# Designing a minibinder against a Bacteroidota heme-binding protein

Target, a heme-binding protein from Bacteroidota: MKKIIILFALIVTNFGWAQQKDASLNQALSINQNGALKLAEQANLEAAKLNKQVSIAVLNNSGVVILLLKGDTVGPHNTEASRRKAYTALSTKTPSFILMKKAADNPTAQNLNTLPELLLLGGGVPIWKDGELIGSIGISGGGSGENDHNIAQKAAENLGFSTSK

Starting binder: YTIYDIDGDREVYTDTGKRYVISKVYGKFYINMYDADTGWKLGADTVVREEDLERFFDKYVDEEDRELIRAVVEELRS

Predicted structure:
């Protein structure tokens, strides 16, 4: 370590900065482009086990699309569905497959679709690290909503992430 | 009307202003019905066993939409 770096760290910790938690600011973990590319690689590997090509969407923790990757055999609406599934999972913090099943059982779920961008079909999962929501992934083209869900979940888990808090 | 195929599942926009999201999972039909303009969920029952499908159509699906929604569900049965 350079002496200058150590000296700055000591000055910052002795300055009143550590006492000034800014109530207007948050720090948050968010998946980056490198992480999104690794997720897509894992999703393709899992889909290949089913002899499938998939479309893949990865959103950061704020819902911004980092990656939308089209599978060669996946149509344009179904490719866009992967983004919608990822957004659904991110905004609700719940896999879209689970939401689909819960919406079937609960009258209070009738408010789930006040957001027109939600899609309650399997394939979207939230991505968590150390209790923080860092993004989401959405999958289409795996042959079923359940397959898409499993591909999404395994892709995240293969990289050491979780799909539940 | 417009029917979207989403990996074997269906999203249907009807001429009557409804949006249906339909899937078949483990022998049961998940039929979610919404007002396409407001996004409000419609209907009380959204998990439908195969033997209950015609009762579901008669009770919850507008007559104008029944032939369309029945055809979509039939595609999912096979």
């Amino acid at each position: 370590m350079k002496k200058i770096i150590i000296l700055f760290a000591l000055i910052v910790t002795n300055f009143g900065w550590a006492q000034q938690k800014d109530a207007s600011l948050n720090q948050a973990l968010s998946i980056n482009q490198n992480g999104a590319l690794k997720l897509a690689e894992q999703a393709n590997l899992e889909a290949a086990k089913l002899n499938k090509q998939v479309s893949i969407a990865v959103l950061n923790n704020s819902g911004v699309v980092i990656l939308l990757l089209k599978g060669d055999t996946v149509g344009p609406h179904n490719t866009e569905a992967s983004r919608r599934k990822a957004y659904t999972a991110l905004s609700t913090k719940t896999p879209s497959f689970i939401l689909m099943k819960k919406a079937a059982d609960n009258p209070t779920a009738q408010n789930l679709n006040t957001l027109p961008e939600l899609l309650l079909l399997g394939g979207g999962v939230p991505i968590w690290k150390d209790g923080e929501l860092i993004g989401s992934i959405g999958i289409s083209g795996g042959g079923s909503g359940e397959n898409d869900h499993n591909i999404a979940q395994k892709a995240a888990e293969n990289l050491g992430f979780s799909t539940s808090k | 009307y417009t029917i979207y195929d989403i990996d074997g599942d269906r999203e249907v926009y009807t001429d009557t202003g409804k949006r249906y999201v339909i899937s078949k999972v483990y022998g049961k039909f998940y039929i979610n019905m919404y007002d396409a303009d407001t996004g409000w969920k419609l209907g009380a029952d959204t998990v439908v066993r195969e033997e209950d499908l015609e009762r579901f159509f008669d009770k919850y699906v507008d007559e104008e939409d029944r032939e369309l929604i029945r055809a979509v569900v039939e595609e999912l049965r096979s």

All structures and binding outcomes here are computed predictions, not measured results.

## The binder's first loop and sheet face

What happens when the binder takes D7K and D9E together? The mutant is disfavored by the calculation against the starting design, which stays the baseline until a mutant outranks it. Binder Asp7 hydrogen-bonds to the backbone of the target's Gly141–Ser144 loop, while binder Asp9 rests against target Leu121. The mutant cannot be placed reliably, and neither substitution can be blamed alone.

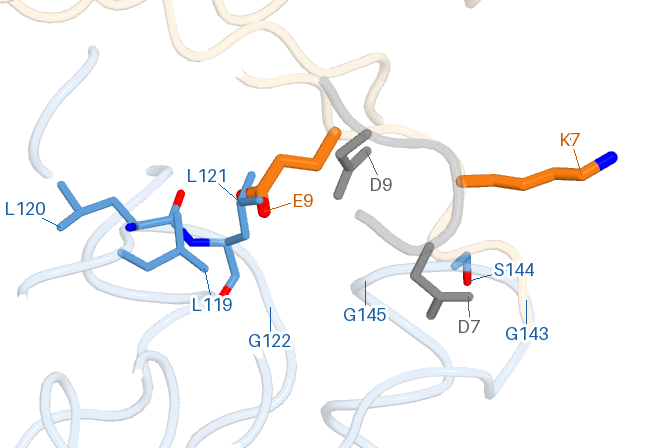
D7K and D9E overlaid on the baseline pose near target Leu121, Gly143 and Ser144, with old side chains gray, new ones orange and target residues blue. Each close-up shows one of several predicted models, with close polar atoms joined by dashes; the text follows the consensus of the predictions, so the two can differ.

How does N32L, in the binder's fourth strand, fare? It brings a predicted loss. Binder Asn32 has no consistent target contact and the mutant's placement is uncertain, so the contacts leave this unexplained.

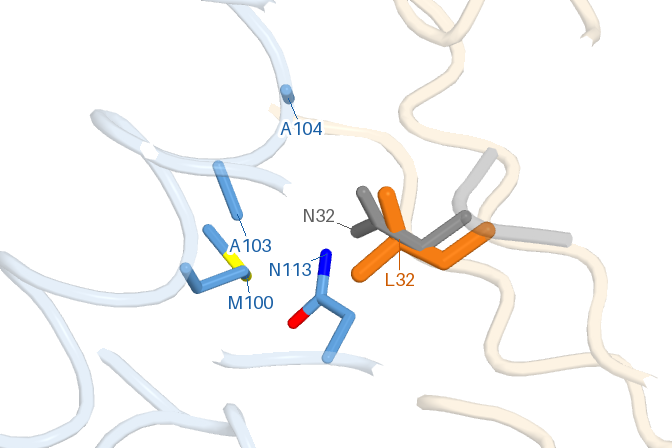
N32L beside target Met100, Ala103, Ala104 and Asn113.

What about pairing Y13F with S23R? The pair is computed to be unfavorable. Binder Tyr13 has no regular partner on the target, and binder Ser23 only grazes target Met100 and Leu121. A long, charged arginine may suit those nonpolar neighbors poorly, but no dependable complex emerges and the substitutions are not separated.

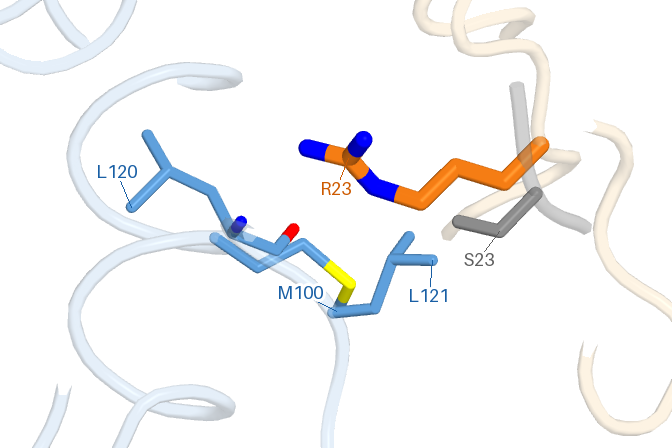
S23R near target Met100, Leu120 and Leu121.

What does Y30E, an acid in place of a ring, do? It is predicted to diminish binding. Binder Tyr30 lies against Met100, Lys101 and Ala104 on a target helix, whereas the mutant finds no clear position. Glutamate probably cannot cover this largely nonpolar patch as a broad ring does.

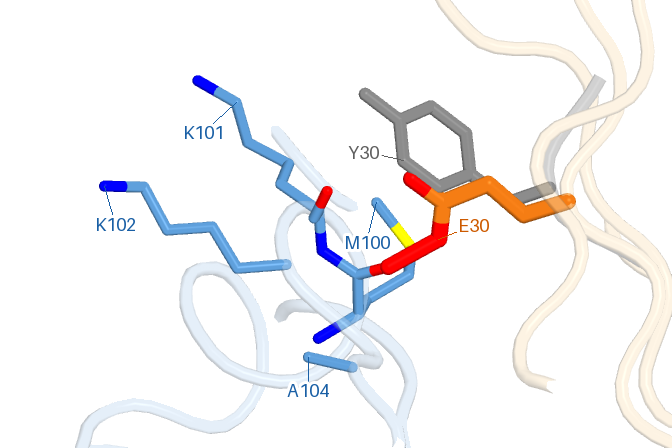
Y30E beside target Met100, Lys101 and Ala104.

How does the binder respond to Y34L? The calculation is about indifferent, and the baseline stands. Binder Tyr34 touches and hydrogen-bonds to target Asn113. Leucine keeps only the touch, which suggests that the bond adds little.

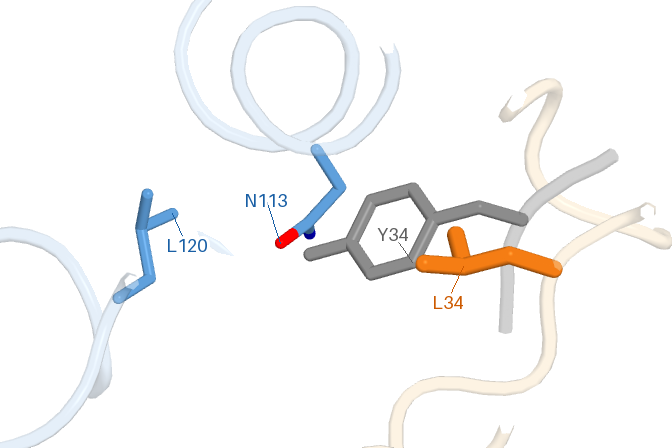
Y34L with target Asn113 and Leu120.

Does a charge in the third strand, V25E, matter? Predicted binding hardly moves, so valine stays. Like binder Val25, the glutamate meets target Phe97, and it also reaches Met100, but its charge lies near the target's acidic Glu146. Elsewhere, binder Val21 gains target Leu119 while some contacts with target Asn78, Asn113 and Glu146 lapse, so gains and losses may cancel.

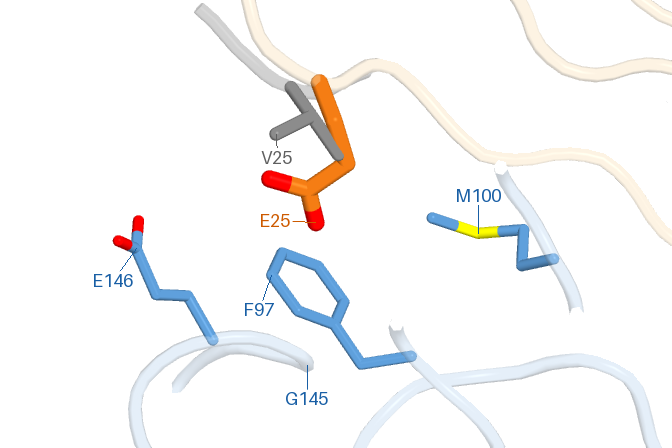
V25E near target Phe97, Met100 and Glu146.

## The target's glycine-rich loop and the helix at Ala104

What if D7E lengthens the binder's loop acid by one carbon? The mutant is inferior by the score. Aspartate's hydrogen bonds to the target's glycine-rich loop give way to an uncertain binding mode. Since the charge is unchanged, reach and geometry probably matter here.

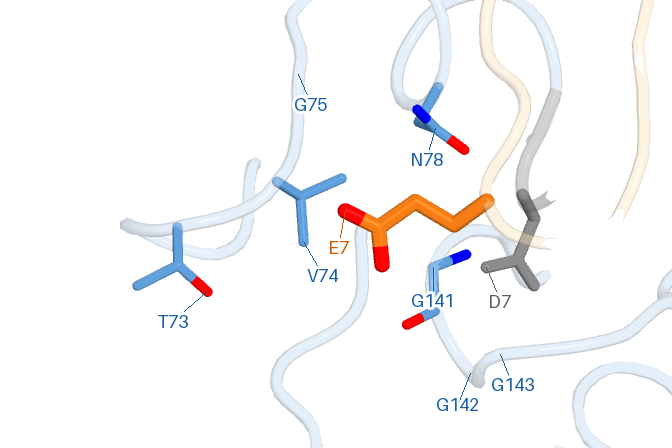
D7E with target Asn78 and Gly141 to Gly143.

What comes of T46K, in the binder's fifth strand? It is computed to be roughly neutral and is not kept. Binder Thr46 leans on target Ala104 and hydrogen-bonds to its backbone. Lysine bonds there through its own backbone, which needs no particular side chain, and binder Ser23 settles against target Met100.

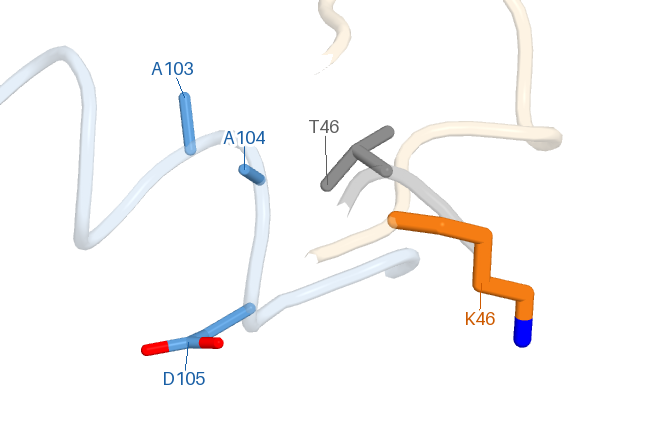
T46K beside target Ala103, Ala104 and Asp105.

And D7N, which keeps the size but removes the charge? This is a predicted loss, with no trustworthy placement. Binder Asp7 sits near the like charge of target Asp148, yet removing that repulsion is evidently not enough. An amide may accept hydrogen bonds from the loop backbone less well than a carboxylate.

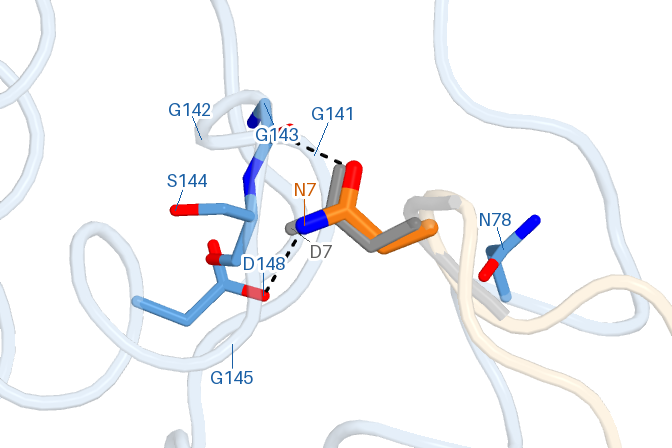
D7N near target Asn78, Gly141 to Ser144, and Asp148.

## Around target Leu120 and Arg84

What does removing a hydroxyl with Y34F do? It is predicted to boost binding, and this mutant becomes the baseline. The binder's ring leaves target Asn113 for Leu120, which binder Asn32 now also touches, and binder Arg19 gains a hydrogen bond to the backbone of target Leu118. Because Y34L is neutral, the benefit seems to need a nonpolar ring rather than just any hydrophobic group.

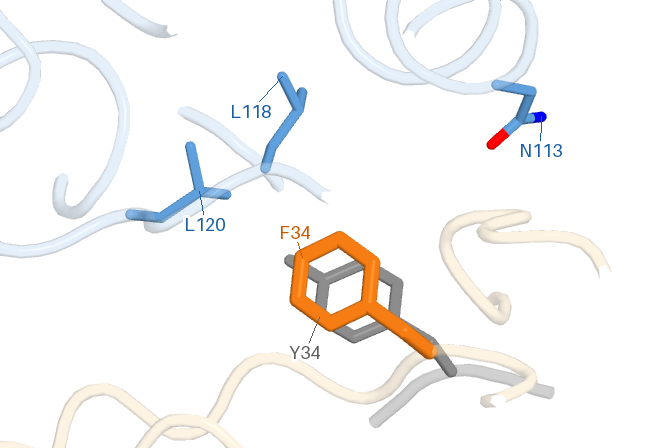
Y34F with target Asn113, Leu118 and Leu120.

How does E11L, in the second strand, compare? It is strongly disfavored by the calculation. In the baseline, binder Glu11 forms a salt bridge with target Arg84 and a hydrogen bond with target His77. Leucine's side chain can make neither, which likely explains why the mutant has no settled position.

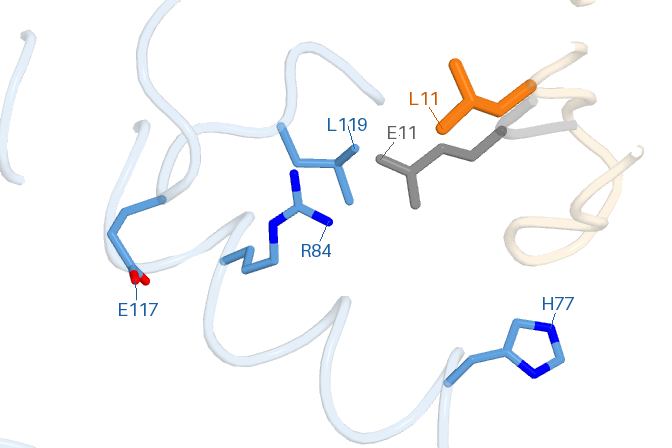
E11L near target His77, Arg84, Glu117 and Leu119.

What if E11R reverses that charge instead? A large predicted loss follows, again without a reliable complex. Arginine might suit nearby target Glu117, but it would face target Arg84 with a like charge. Pairing with Arg84 appears to count for more.

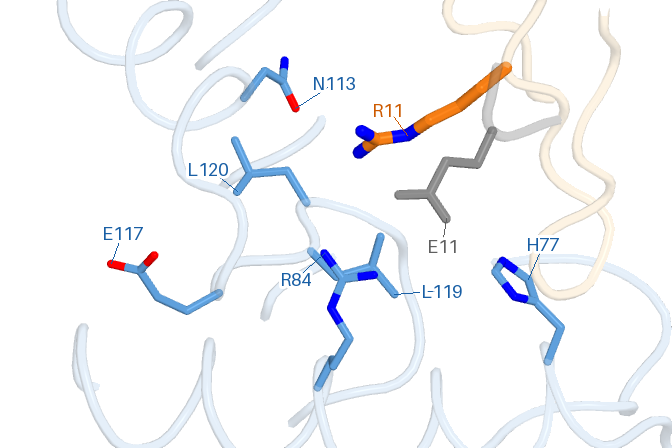
E11R among target His77, Arg84, Glu117 and Leu119.

## The binder's first hairpin and third strand

What do D7S and V25L do together? They are favored by the calculation, and both enter the baseline. Binder Ser7 keeps hydrogen bonds to the backbone of target Gly141 and Ser144, the latter through its own backbone, and bonds to target Asp148 where aspartate meets a like charge. Binder Leu25 sits on target Phe97 as valine does, while binder Asn32 loses target Leu120. This mutant alone cannot divide the credit.

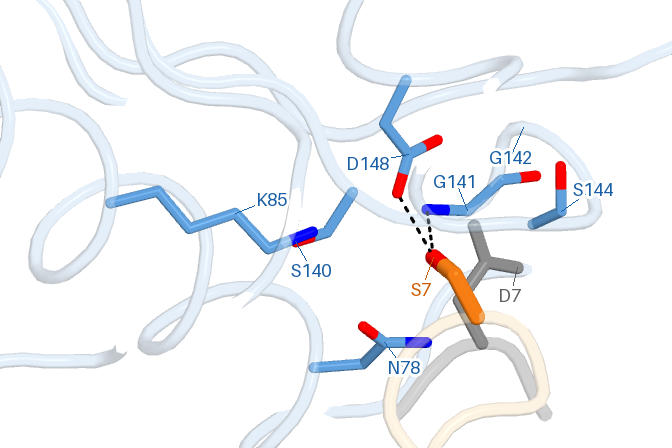
D7S with target Gly141, Ser144 and Asp148.

How does E11R behave on this baseline alongside Y4T? The mutant is far inferior by the score and cannot be positioned with confidence. Binder Tyr4 and Glu11 both engage target His77, and Glu11 also pairs with target Arg84. Given its earlier result, E11R could account for the drop, leaving the effect of Y4T unknown.

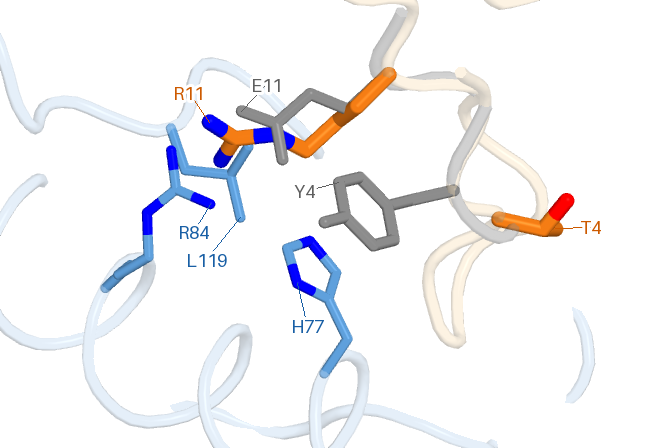
E11R and Y4T overlaid on the baseline pose beside target His77, Arg84 and Leu119.

What if S7D restores aspartate while binder Leu25 stays? The substitution is computed to be unfavorable. Aspartate bonds to the backbone of target Gly141 through Gly143, but trades serine's hydrogen bond to target Asp148 for likely repulsion. Hydrogen bonds from binder Glu11 to target His77 and binder Thr46 to target Ala104 also go, although binder Asn32 gains one to target Met100. This comparison isolates a predicted benefit from serine itself.

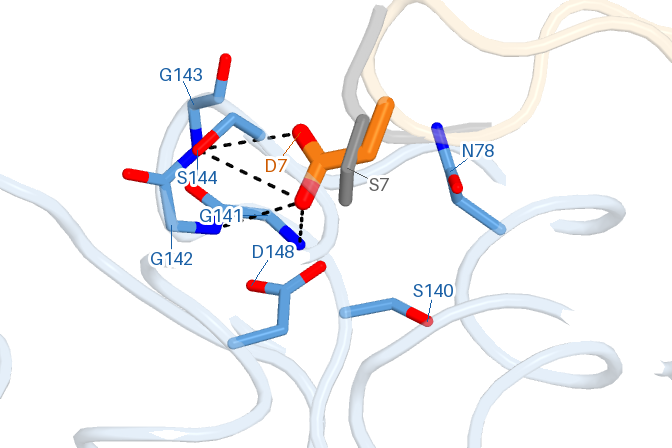
S7D near target Gly141 to Ser144 and Asp148.

## The binder's loops and fifth strand

What follows from placing proline in a binder loop with K41P? The calculation disfavors it. Binder Lys41 only brushes target Ala103, Leu112 and Asn113, whereas proline nestles against Asn113 and Thr114. However, binder Arg19 loses its bond to target Leu118, and binder Phe34 leaves target Leu120. A stiffer loop may gain local contact at its neighbors' expense.

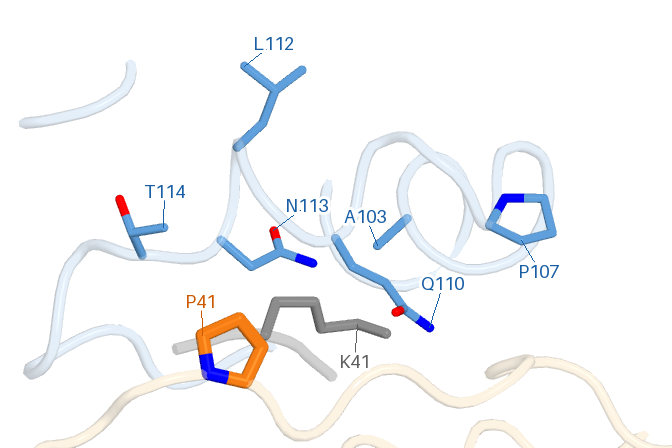
K41P with target Ala103, Leu112, Asn113 and Thr114.

How does S7K, a positive charge near target Asp148, turn out? It is predicted to diminish binding sharply. Serine's hydrogen bonds give way to no credible bound arrangement. Lysine is probably too long for this site, whatever its charge might offer.

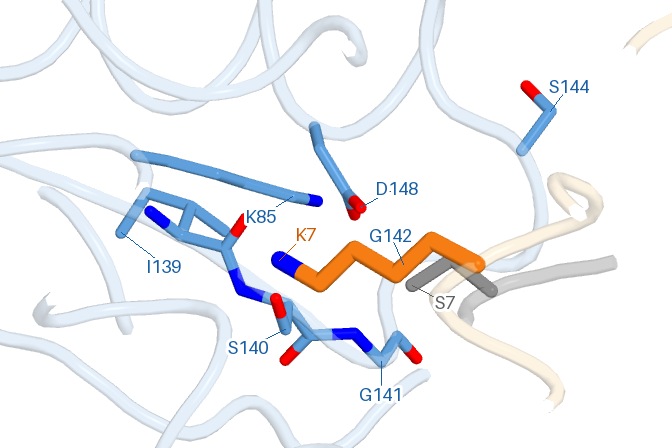
S7K overlaid on the baseline pose near target Lys85, Gly141, Ser144 and Asp148.

What does trimming a fifth-strand acid with D45A do? It brings a large predicted gain and is carried forward. Binder Asp45 has no lasting target contact, and alanine merely skims target Ala104. Elsewhere, binder Ser23 meets target Met100, binder Asn32 bonds to that residue's backbone, and binder Leu25 reaches target Glu146. Meanwhile, binder Phe34 and Thr46 let go of target Leu120 and Ala104, respectively. Removing the charge may let the sheet settle differently against the helix, but alanine's own contact does not explain so large an effect.

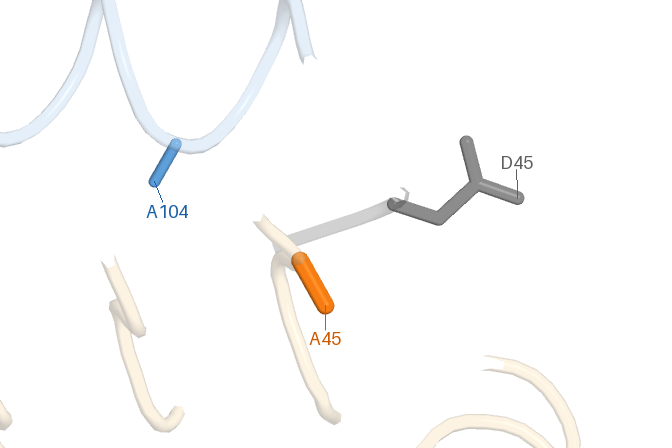
D45A beside target Ala104.

## The interface as a whole

The best design combines D7S, V25L, Y34F and D45A. It is far superior to the start by the score, and its interface is modelled with confidence.

Final binder: YTIYDISGDREVYTDTGKRYVISKLYGKFYINMFDADTGWKLGAATVVREEDLERFFDKYVDEEDRELIRAVVEELRS

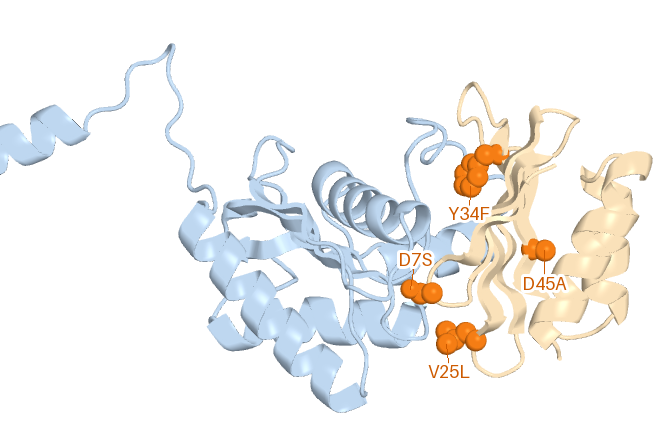
The final complex, with the target pale blue, the binder pale orange and the side chains that differ from the start as orange spheres.

The predictions favor a small hydrogen-bonding residue at binder position 7, facing the target's glycine-rich loop and Asp148. Serine ranks above aspartate, and asparagine, glutamate and lysine are all disfavored. At binder position 11 they favor glutamate, paired with target Arg84 and His77, and heavily penalize leucine and arginine.

Around these polar anchors, the favored pattern is a broad ring at binder position 30 over target Met100, Lys101 and Ala104, and alanine rather than aspartate at 45. Phenylalanine is preferred at binder position 34, although its contact with target Leu120 does not persist. Binder Leu25 covers target Phe97, with no separately established benefit. Binder Tyr4 on target His77, and binder Ile6 and Val21 on target Leu121, supply packing that is never varied alone.

The calculations also advise against glutamate at binder position 30, leucine at 32 and proline at 41. Binder Asn32 and Lys41 both hydrogen-bond to the target's backbone in the final model, so a residue with little contact in one model is not necessarily free to change.